Student: I'm looking at the surface that a nanobody covers on a DUF952 domain-containing protein from Bacteria. Both chains are numbered sequentially from their first residue.
Target sequence: MSRVYKILTRAEWEAARAAGRFEGSAVDRQDGFIHFSTAAQAQETARRHFAGQADLVVLEIEADDLGPGLKFEPSRGGDLFPHLYGPLDVAHVRAVTDAPPDADGVPQTGLSA
Starting nanobody: QVQLVESGGGLVQSGDSLRLSCTASGRITGFSLIGWYRQAPGKRRELVADIVRAGILNYADSVKGRFTISRDNTKDTVYLQMNSLKPEDTAVYYCNAEAMSYYPEYWGKGTQVTVSS

Backbone model:
Amino acid sequence: MSRVYKILTRAEWEAARAAGRFEGSAVDRQDGFIHFSTAAQAQETARRHFAGQADLVVLEIEADDLGPGLKFEPSRGGDLFPHLYGPLDVAHVRAVTDAPPDADGVPQTGLSA
Amino acid sequence: QVQLVESGGGLVQSGDSLRLSCTASGRITGFSLIGWYRQAPGKRRELVADIVRAGILNYADSVKGRFTISRDNTKDTVYLQMNSLKPEDTAVYYCNAEAMSYYPEYWGKGTQVTVSS
């Protein structure tokens, strides 16, 4: 509940670091907000939306650092997912970890309920 | 607007096979995931099997080795081959798909599978 997570490519992360902010992946920009996950949601998001992709990272952010632009809204299964309306300031990223694929090609976030 | 239409359900005896089909009104390659859930009376809806866009398959433990999910992108159809059916497999089976943008998800109306002993 206090932490939220973003899955993205290393290339996207490196570009965000250089710019000082992350404006969202293509789908985030299309939808109008940055998609995040809770710890309980992240691994299923990786399986559904990132399977078959390589060189992924997971950003860890404290939800309170994102301010009122962070909203928990209905999405997959009717569950509430964190959505950030606005860019992510990279200074709020507390950790960056690799999400290497398992033998089936599913990126492993190391996160669980 | 996407519609998912299931077919192939019915009443069978323990040990029998059935094949369910789910046909999409749009291209199934446009989903991040398509697959099957089931709901038995008095129980929560549960995953049976799905295929993500990359072609990676996923099965509930209770059906591994008995059920096979497959897809035909040219017919925009996903199949669930159910072998060695048990009374415990009795449920309404729903086709489910998720759009590439995380939302919306789509559900079929379901098809009943009843397995008598």
């Amino acid at each position: 509940m206090s932490r939220v997570y973003k899955i993205l490519t290393r290339a996207e992360w490196e570009a965000a670091r250089a710019a000082g902010r992350f404006e969202g992946s293509a789908v985030d920009r299309q939808d109008g907000f940055i998609h995040f996950s809770t710890a309980a949601q992240a691994q299923e998001t990786a399986r559904r939306h990132f399977a078959g992709q390589a060189d992924l990272v997971v950003l860890e952010i404290e939800a309170d650092d994102l301010g009122p632009g962070l909203k928990f809204e209905p999405s997959r299964g009717g569950d509430l997912f964190p959505h950030l309306y606005g860019p992510l300031d990279v200074a709020h990223v507390r950790a960056v970890t690799d999400a290497p694929p398992d033998a089936d090609g599913v990126p492993q976030t190391g996160l669980s309920a | 607007q996407v519609q998912l239409v299931e077919s192939g359900g019915g009443l069978v005896q323990s040990g029998d096979s059935l094949r369910l089909s789910c046909t999409a009104s749009g291209r199934i390659t446009g989903f991040s995931l398509i697959g099957w859930y089931r709901q038995a009376p008095g129980k929560r809806r549960e995953l049976v099997a799905d295929i993500v866009r990359a072609g990676i398959l996923n099965y509930a433990d209770s059906v591994k080795g008995r059920f096979t999910i497959s897809r035909d992108n040219t017919k925009d159809t996903v199949y669930l081959q159910m072998n060695s059916l048990k009374p415990e497999d009795t449920a309404v089976y729903y086709c489910n798909a998720e759009a590439m943008s995380y939302y919306p998800e789509y559900w079929g109306k379901g098809t009943q599978v009843t397995v008598s002993s």
What does the nanobody sit on?

Tutor: Mostly a basic patch. The target's helix residues R47, R48 and H49 form its middle, with V27 and H35 on one side, S75 on a nearby strand, and A51, D104 and G105 on loops at another edge. The nanobody reaches it with all three of its variable loops, CDR1, CDR2 and CDR3. In CDR1, L33 packs on R48. In CDR2, D50 forms a salt bridge with R47, N58 packs on R47, and I56 rests on A51, D104 and G105. In CDR3, E98 pairs with R48 and hydrogen-bonds to H49, Y102 packs on V27, H35 and H49, and Y103 packs on S75. Keep in mind that the structures are computer predictions and the effects are judged from those modelled interfaces, so nothing here is measured.

Student: The first candidate makes one substitution in CDR3, E98->Q. What is at stake?

Tutor: In the parent sequence, E98 forms a salt bridge with target R48 and both hydrogen-bonds to and packs on H49. Glutamine has nearly the same size and stays polar, but it carries no charge. The substitution is predicted to destabilize the complex severely, so the parent sequence stays as it is. The model gives no reliable placement for this candidate, so there are no new contacts to read. The likely reason is the lost negative charge opposite a basic patch.

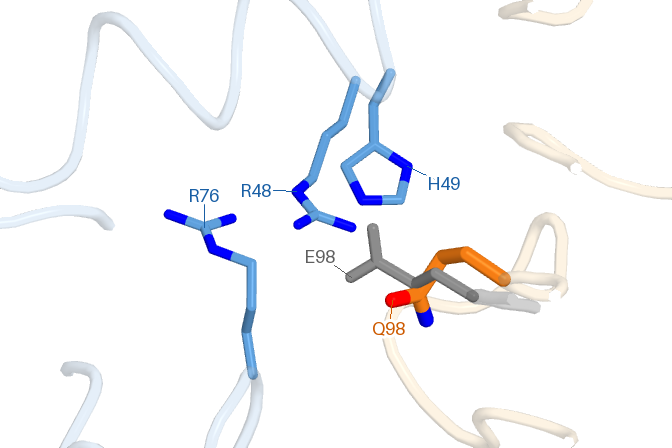
Close-up of E98->Q, with the old side chain in gray, the new one in orange, and target residues R48, H49 and R76 in blue. Each close-up shows one of several predicted models, with close polar atoms joined by dashes; the description keeps to bonds found in a majority of the models.

Student: Next come three substitutions together: S32->G in CDR1, with S101->N and Y102->V in CDR3.

Tutor: Y102 is the main contact of the three, packing on target V27, H35 and H49. S32 only grazes R48 and H49, and S101 lightly meets V27, D31 and H35. Together, the changes are expected to reduce affinity by a large margin, and the parent sequence is kept. Again the binder has no dependable modelled position. Swapping a broad aromatic ring for small valine may contribute, but the three changes can't be separated.

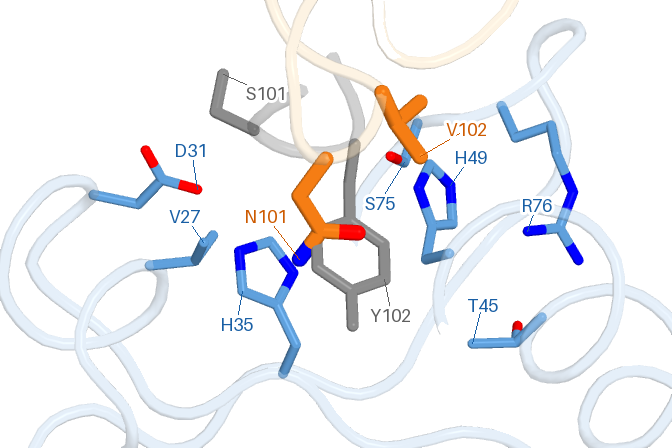
Close-up of Y102->V and S101->N, with target residues V27, D31, H35, T45, H49, S75 and R76.

Student: Another triple keeps S32->G but pairs it with A99->I and Y102->L, both in CDR3.

Tutor: S32 and Y102 have the contacts just described, while A99 lightly touches target H49. This candidate, too, is predicted to destabilize the complex strongly, leaving the parent sequence unchanged. No trustworthy interface emerges from the model. Leucine is greasy like part of tyrosine but lacks the ring and hydroxyl, which may matter here. S32->G and A99->I could be just as responsible.

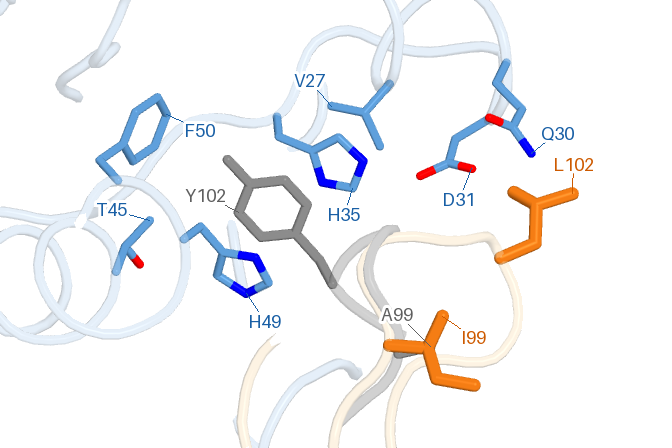
Close-up of Y102->L and A99->I, with the variant laid onto the earlier design's pose, and target residues V27, Q30, D31, H35, T45, H49 and F50.

Student: What about L33->I in CDR1, combined with M100->L and Y102->R in CDR3?

Tutor: L33 packs on target R48, M100 makes slight contact with V27 and H49, and Y102 packs on V27, H35 and H49. The combination is expected to leave affinity about where it was, so it isn't carried forward. I33 and L100 keep the contacts of the residues they replace. R102 turns to D31, packing on it and hydrogen-bonding to it through its own backbone. Elsewhere, E98 gains packing on R76 but loses it on H49, and N58 no longer packs on R47. A positive side chain beside acidic D31 is sensible chemistry, and gains and losses may roughly cancel.

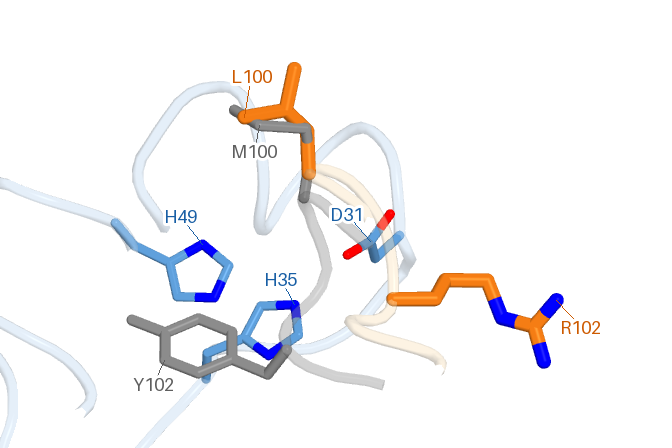
Close-up of Y102->R and M100->L, with the old binder laid onto the new pose, and target residues D31, H35 and H49.

Student: Now L33->Y alone, still against the starting sequence.

Tutor: L33 packs on target R48, offering a compact greasy side chain to a long, charged one. Replacing it with tyrosine is predicted to stabilize the complex, and Y33 enters the parent sequence. The new residue still packs on R48. Around it, S32 now hydrogen-bonds to H49 and V52 packs on R48, although N58 loses its packing on R47. An aromatic ring is a good partner for a positively charged arginine, which probably helps.

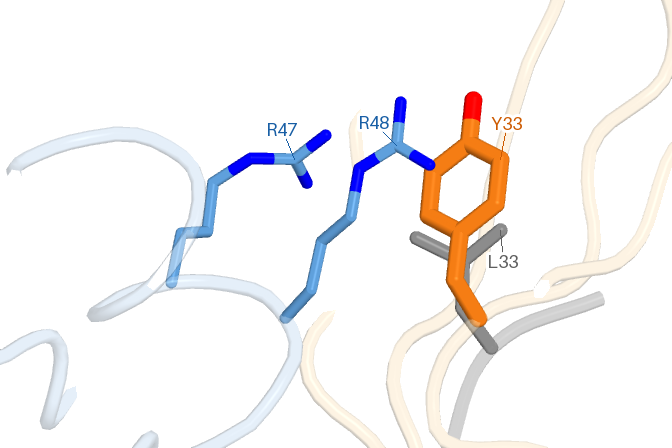
Close-up of L33->Y, with target residues R47 and R48.

Student: With Y33 in place, the next candidate is Y102->K in CDR3.

Tutor: In this parent sequence, Y102 has only light contact with target Q30, D31, H35 and S75. Lysine at this position is expected to enhance affinity, so K102 is carried forward. It packs on D31, and its backbone hydrogen-bonds to the same residue. E98 loses its packing on H49 in exchange. The likely gain is charge: a positive side chain now lies against a negative one.

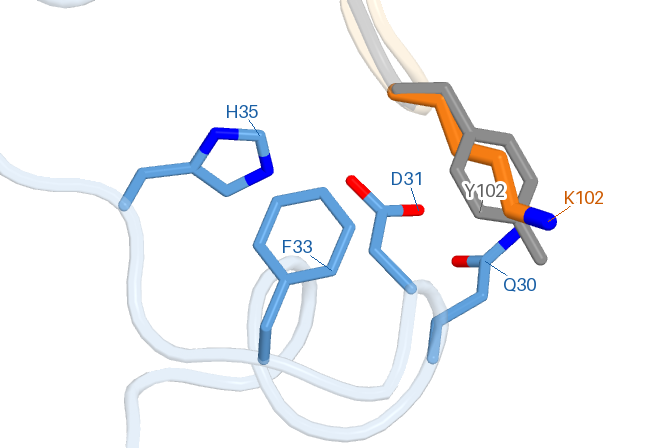
Close-up of Y102->K, with target residues Q30, D31, F33 and H35.

Student: Then back to CDR1, with Y33->G.

Tutor: Y33 packs on target R48. Glycine has no side chain beyond a hydrogen, so this tests what the ring contributes. The loss is predicted to destabilize the complex severely, and Y33 stays. The model no longer settles on a believable binding arrangement. Glycine has nothing to pack on R48, and it also makes the loop more flexible; either could explain the result.

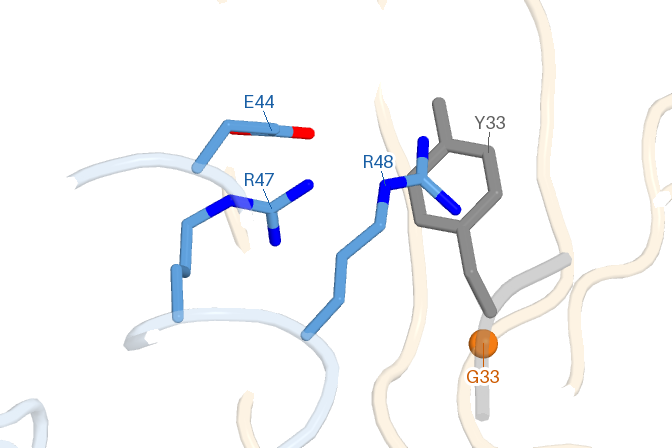
Close-up of Y33->G, with target residues E44, R47 and R48.

Student: What does E105 do in CDR3, and what about E105->H?

Tutor: E105 packs on target R76, and its side chain hydrogen-bonds to the backbone of G77. Histidine is expected to reduce affinity greatly, so the parent sequence keeps E105. H105 packs on G77 but loses both earlier contacts. Nearby, the E98 salt bridge with R76 and the Y103 backbone hydrogen bond to S75 disappear as well. Histidine doesn't bring glutamate's negative charge to R76, a plausible reason for the damage.

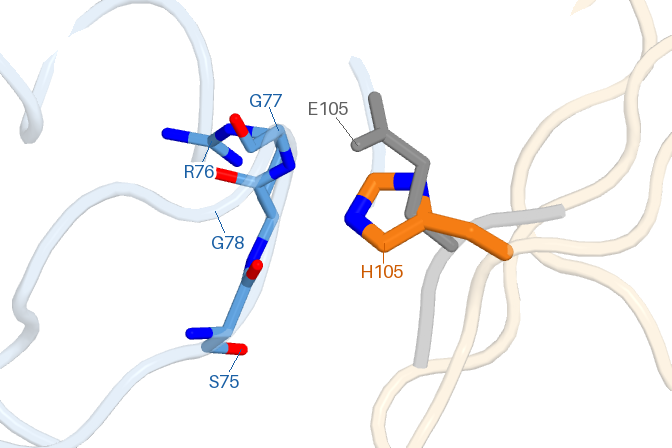
Close-up of E105->H, with target residues S75, R76, G77 and G78.

Student: In CDR2, consider V52->Y.

Tutor: V52 is a small greasy residue packing on target R47 and R48. The much larger tyrosine is predicted to destabilize the complex by a wide margin, and V52 remains. Y52 packs on R47, A51 and V106, but A54 loses A51 and I56 loses V106. Some contacts are actually gained: S32 hydrogen-bonds to the backbone of R48, E98 packs on H49, and E105 forms a salt bridge with R48. Tyrosine's bulk probably displaces its neighbors, but the contacts alone don't explain so large a drop.

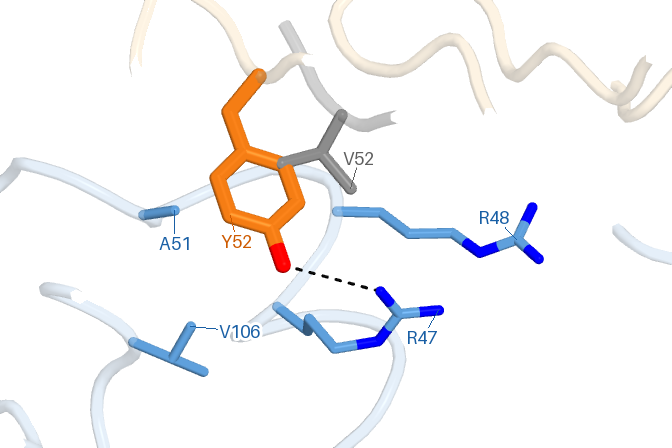
Close-up of V52->Y, with target residues R47, R48, A51 and V106.

Student: E105 comes up again, this time as E105->V.

Tutor: The starting contacts are the same: packing on target R76 and a side-chain hydrogen bond to the backbone of G77. Valine is expected to reduce affinity, plainly but less drastically than histidine, so E105 stays. V105 still packs on R76 but can't make the hydrogen bond. E98 gains packing on H49, while V52 loses its packing on R48. Valine has neither charge nor a polar group, which fits the loss.

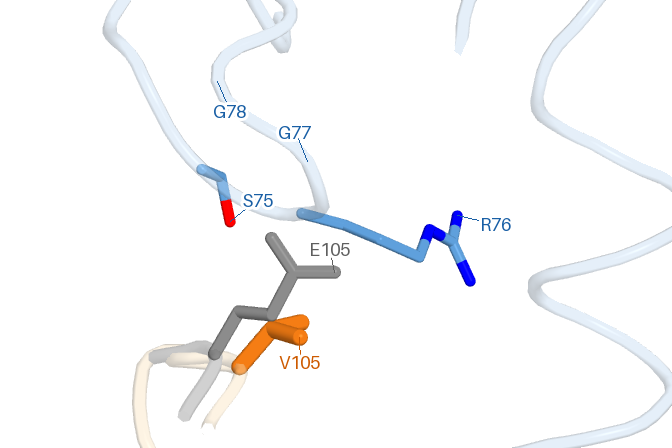
Close-up of E105->V, with target residues S75, R76, G77 and G78.

Student: How about a gentle change in CDR2, I56->V?

Tutor: I56 packs on target D104 and V106 at the loop edge of the site. Shortening it to valine is predicted to make little difference to the complex's stability, so the parent sequence isn't updated. V56 packs on the same two residues. Both side chains are greasy and branched, and the smaller one seems to be enough.

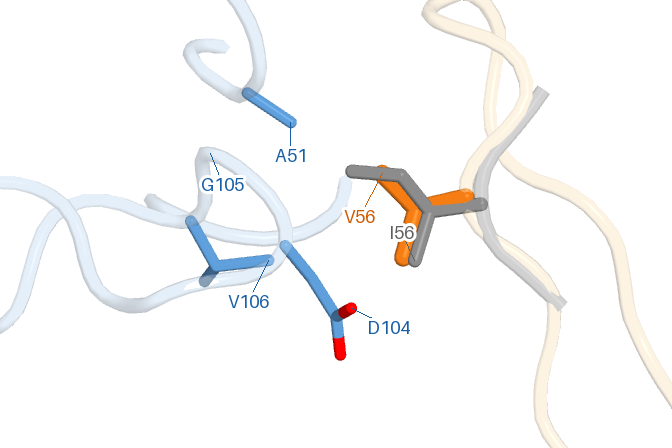
Close-up of I56->V, with target residues A51, D104, G105 and V106.

Student: Next is Y103->W, one aromatic for another in CDR3.

Tutor: Y103 packs on target H35 and H49, and its backbone hydrogen-bonds to S75. With tryptophan, the complex is predicted to be more stable, so W103 joins the parent sequence. It keeps those contacts, adds packing on T45 and forms a hydrogen bond to H49. E98 loses its packing on R76. Tryptophan's larger aromatic surface likely fills this area better.

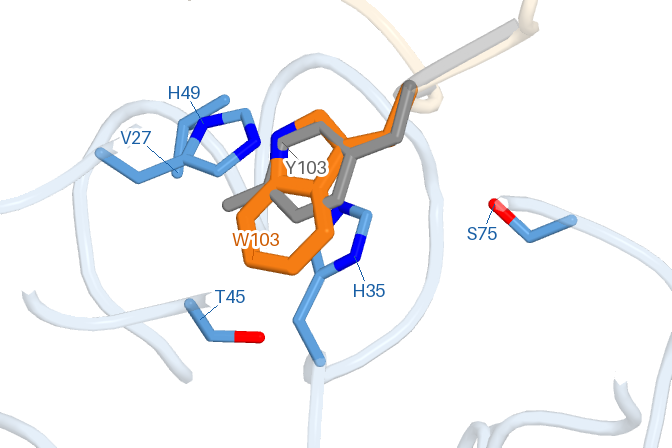
Close-up of Y103->W, with target residues V27, H35, T45, H49 and S75.

Student: Another triple follows: N58->E in CDR2, plus A99->G and P104->S in CDR3.

Tutor: N58 lightly touches target R47, A99 lightly touches H49, and P104 has no lasting contact with the target. The set is expected to enhance affinity, and all three changes are carried forward. E58 forms a salt bridge with R47, though it also lies near E44, which has the same charge. G99 still grazes H49, and S104 remains without a steady contact. S32 loses packing on R48, and S101 loses a hydrogen bond to D31. The new salt bridge is the most visible gain, but the credit belongs to the group.

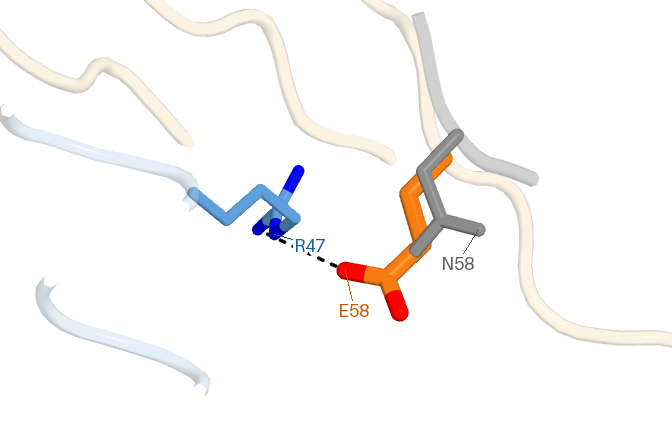
Close-up of N58->E, with target residue R47.

Student: From that updated sequence, what about S32->Y in CDR1?

Tutor: S32 both hydrogen-bonds to and packs on target H49. Tyrosine is predicted to destabilize the complex to a clear but not extreme degree, so S32 stays. Y32 packs on H49 without the hydrogen bond, and W103 loses its own hydrogen bond to H49. E98 trades packing on H49 for packing on R76, and K102 gains packing on F33. The bigger side chain probably crowds an area where W103 already sits.

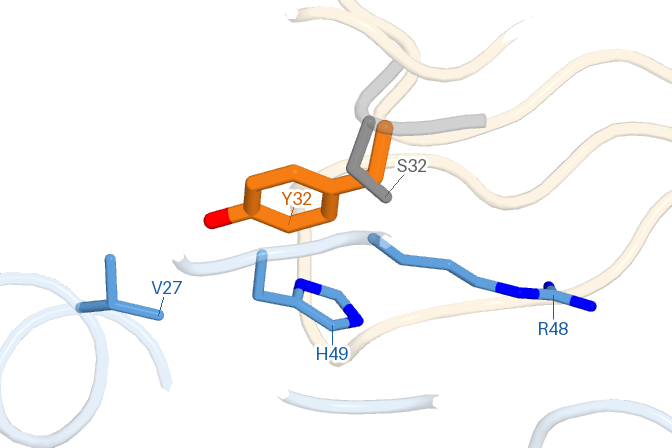
Close-up of S32->Y, with target residues V27, R48 and H49.

Student: And D50->A in CDR2?

Tutor: D50 forms a salt bridge with target R47, despite the like charge of nearby E44. Alanine is expected to reduce affinity drastically, and D50 is retained. A50 has no steady contact with the target. V52 also loses its packing on R47 and R48, and A54 loses A51. A new hydrogen bond from Y37 to R48 and fresh packing by I56 on A51 and G105 don't make up for this. Losing the negative charge facing R47 is the likeliest cause.

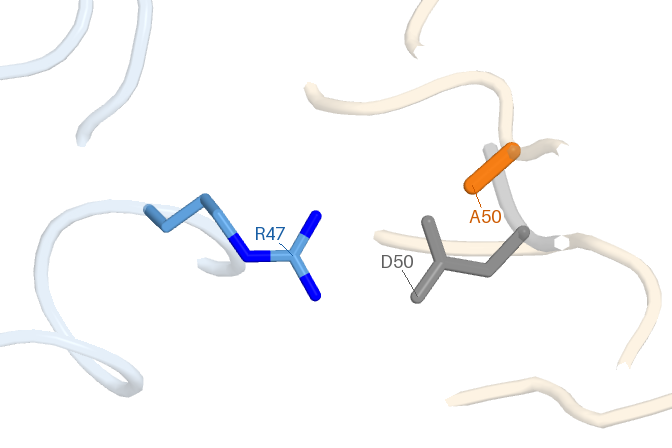
Close-up of D50->A, with target residue R47.

Student: Position 103 again: W103->T.

Tutor: W103 packs on target H35, T45 and H49, hydrogen-bonds to H49, and hydrogen-bonds to S75 through its backbone. Threonine is predicted to destabilize the complex severely, so W103 stays. T103 packs on D31 and F33 instead. S32 loses its hydrogen bond to H49, and K102 leaves D31 for H35 and comes near K6, another positive charge. A small side chain can't replace the broad aromatic surface, which probably accounts for much of this.

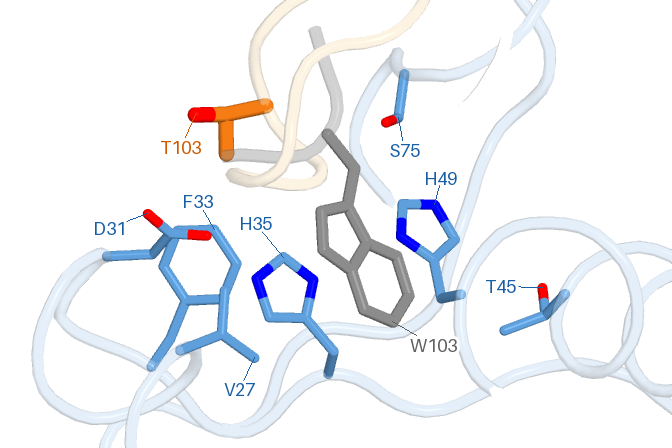
Close-up of W103->T, with target residues V27, D31, F33, H35, T45, H49 and S75.

Student: Now Y33->D in CDR1, A54->I in CDR2 and W103->S in CDR3, all at once.

Tutor: Y33 packs on target R48, A54 packs on A51, and W103 has the contacts just listed. The combination is expected to cost a great deal of affinity, and none of it is adopted. The model offers no credible pose to inspect. Two aromatic residues disappear together, a likely problem, but the share of each substitution is unknown.

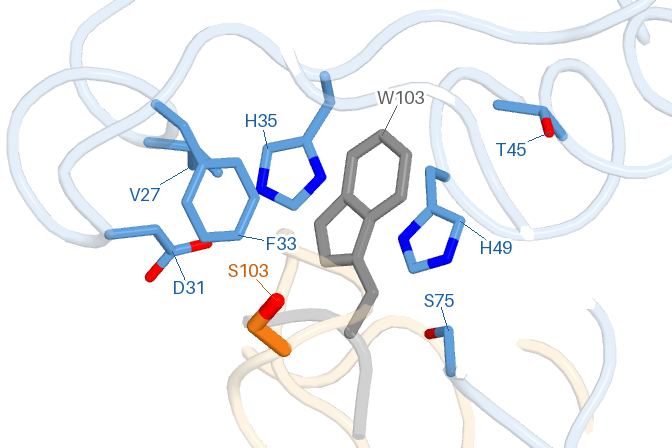
Close-up of W103->S, with target residues V27, D31, F33, H35, T45, H49 and S75.

Student: And E98->A, K102->S and W103->E, all in CDR3?

Tutor: E98 forms salt bridges with target R48 and R76 and also hydrogen-bonds to and packs on H49. K102 packs on D31 and hydrogen-bonds to it through its backbone, and W103 holds its usual place. Together, these changes are predicted to destabilize the complex severely, and the parent sequence stands. A98 barely meets H49. S102 packs on H49 and makes a backbone hydrogen bond to it. E103 finds hydrogen bonds to H35, S75 and H83, and packs on H35, S75 and F81. Those new contacts apparently don't offset the lost charge pairs and aromatic packing, though no single change can be blamed.

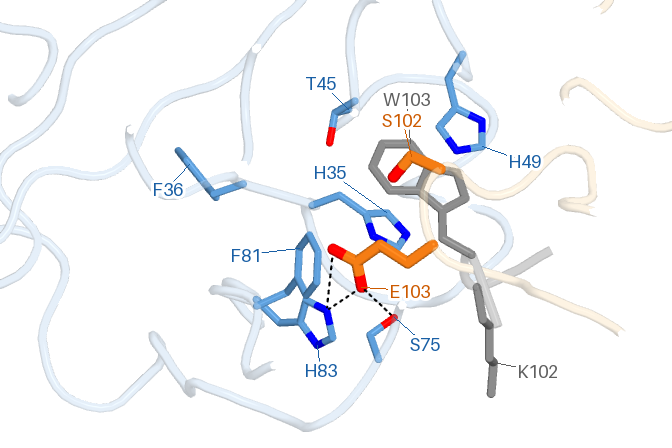
Close-up of W103->E and K102->S, with target residues H35, F36, T45, H49, S75, F81 and H83.

Student: What about A54->V in CDR2?

Tutor: A54 packs on target A51, one small greasy residue against another. Valine is expected to leave affinity essentially unchanged, so A54 is kept. V54 packs on A51 too. The slightly larger side chain seems to be tolerated without adding anything useful.

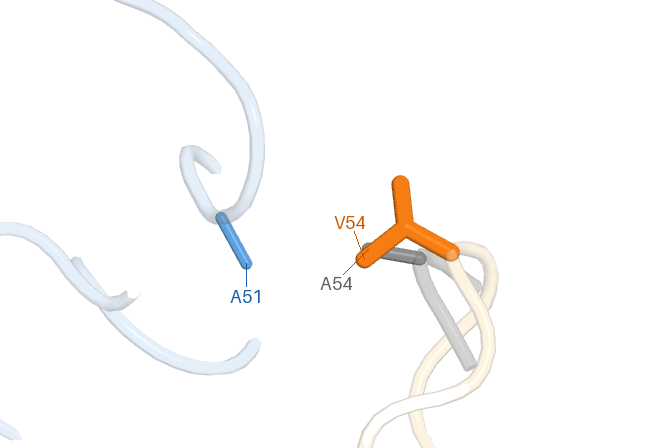
Close-up of A54->V, with target residue A51.

Student: So which sequence is the overall best?

Tutor: The one carrying L33->Y, Y102->K, Y103->W, N58->E, A99->G and P104->S. It is predicted to form a far more stable complex than the starting nanobody, with a confidently modelled interface.
Final nanobody: QVQLVESGGGLVQSGDSLRLSCTASGRITGFSYIGWYRQAPGKRRELVADIVRAGILEYADSVKGRFTISRDNTKDTVYLQMNSLKPEDTAVYYCNAEGMSKWSEYWGKGTQVTVSS

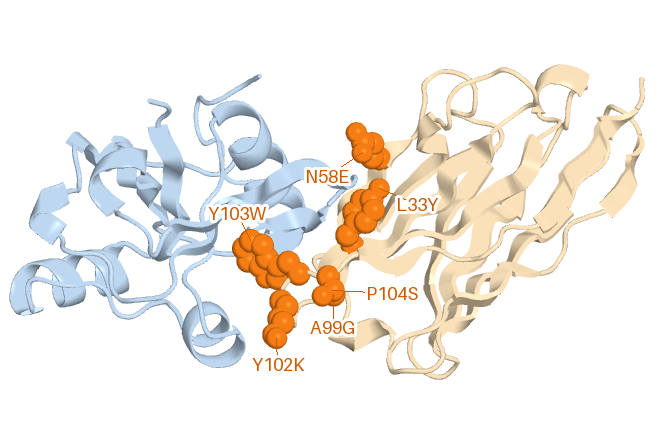
The whole final complex, with the target in pale blue, the binder in pale orange, and the side chains that differ from the start shown as orange spheres.

Student: What does this target want from a binder?

Tutor: The predictions favor negative charge against its basic patch. D50 faces R47, E98 faces R48 and R76, and E105 lies on R76 and hydrogen-bonds to the backbone of G77. Single substitutions that remove any of these charges are all predicted to hurt. E58 adds another salt bridge with R47, but its benefit was seen only alongside two other changes.

Aromatic residues matter at two positions. Y33 suits R48, where glycine fares very badly, and W103 suits the area around H35, T45 and H49, where threonine does. Near acidic D31, the predictions favor a positive side chain: K102 helps on its own, while arginine there was tried only in a group that made little difference.

Size needs care. S32 is best left small and polar, since tyrosine is predicted to weaken binding, and V52 shouldn't become tyrosine. Along the edge near A51, D104 and V106, modest greasy residues are enough: valine does about as well as A54 or I56. So the predictions favor keeping the acidic residues and the two aromatics, placing lysine by D31, and avoiding bulk at positions 32 and 52. Whether the nanobody really binds remains to be tested.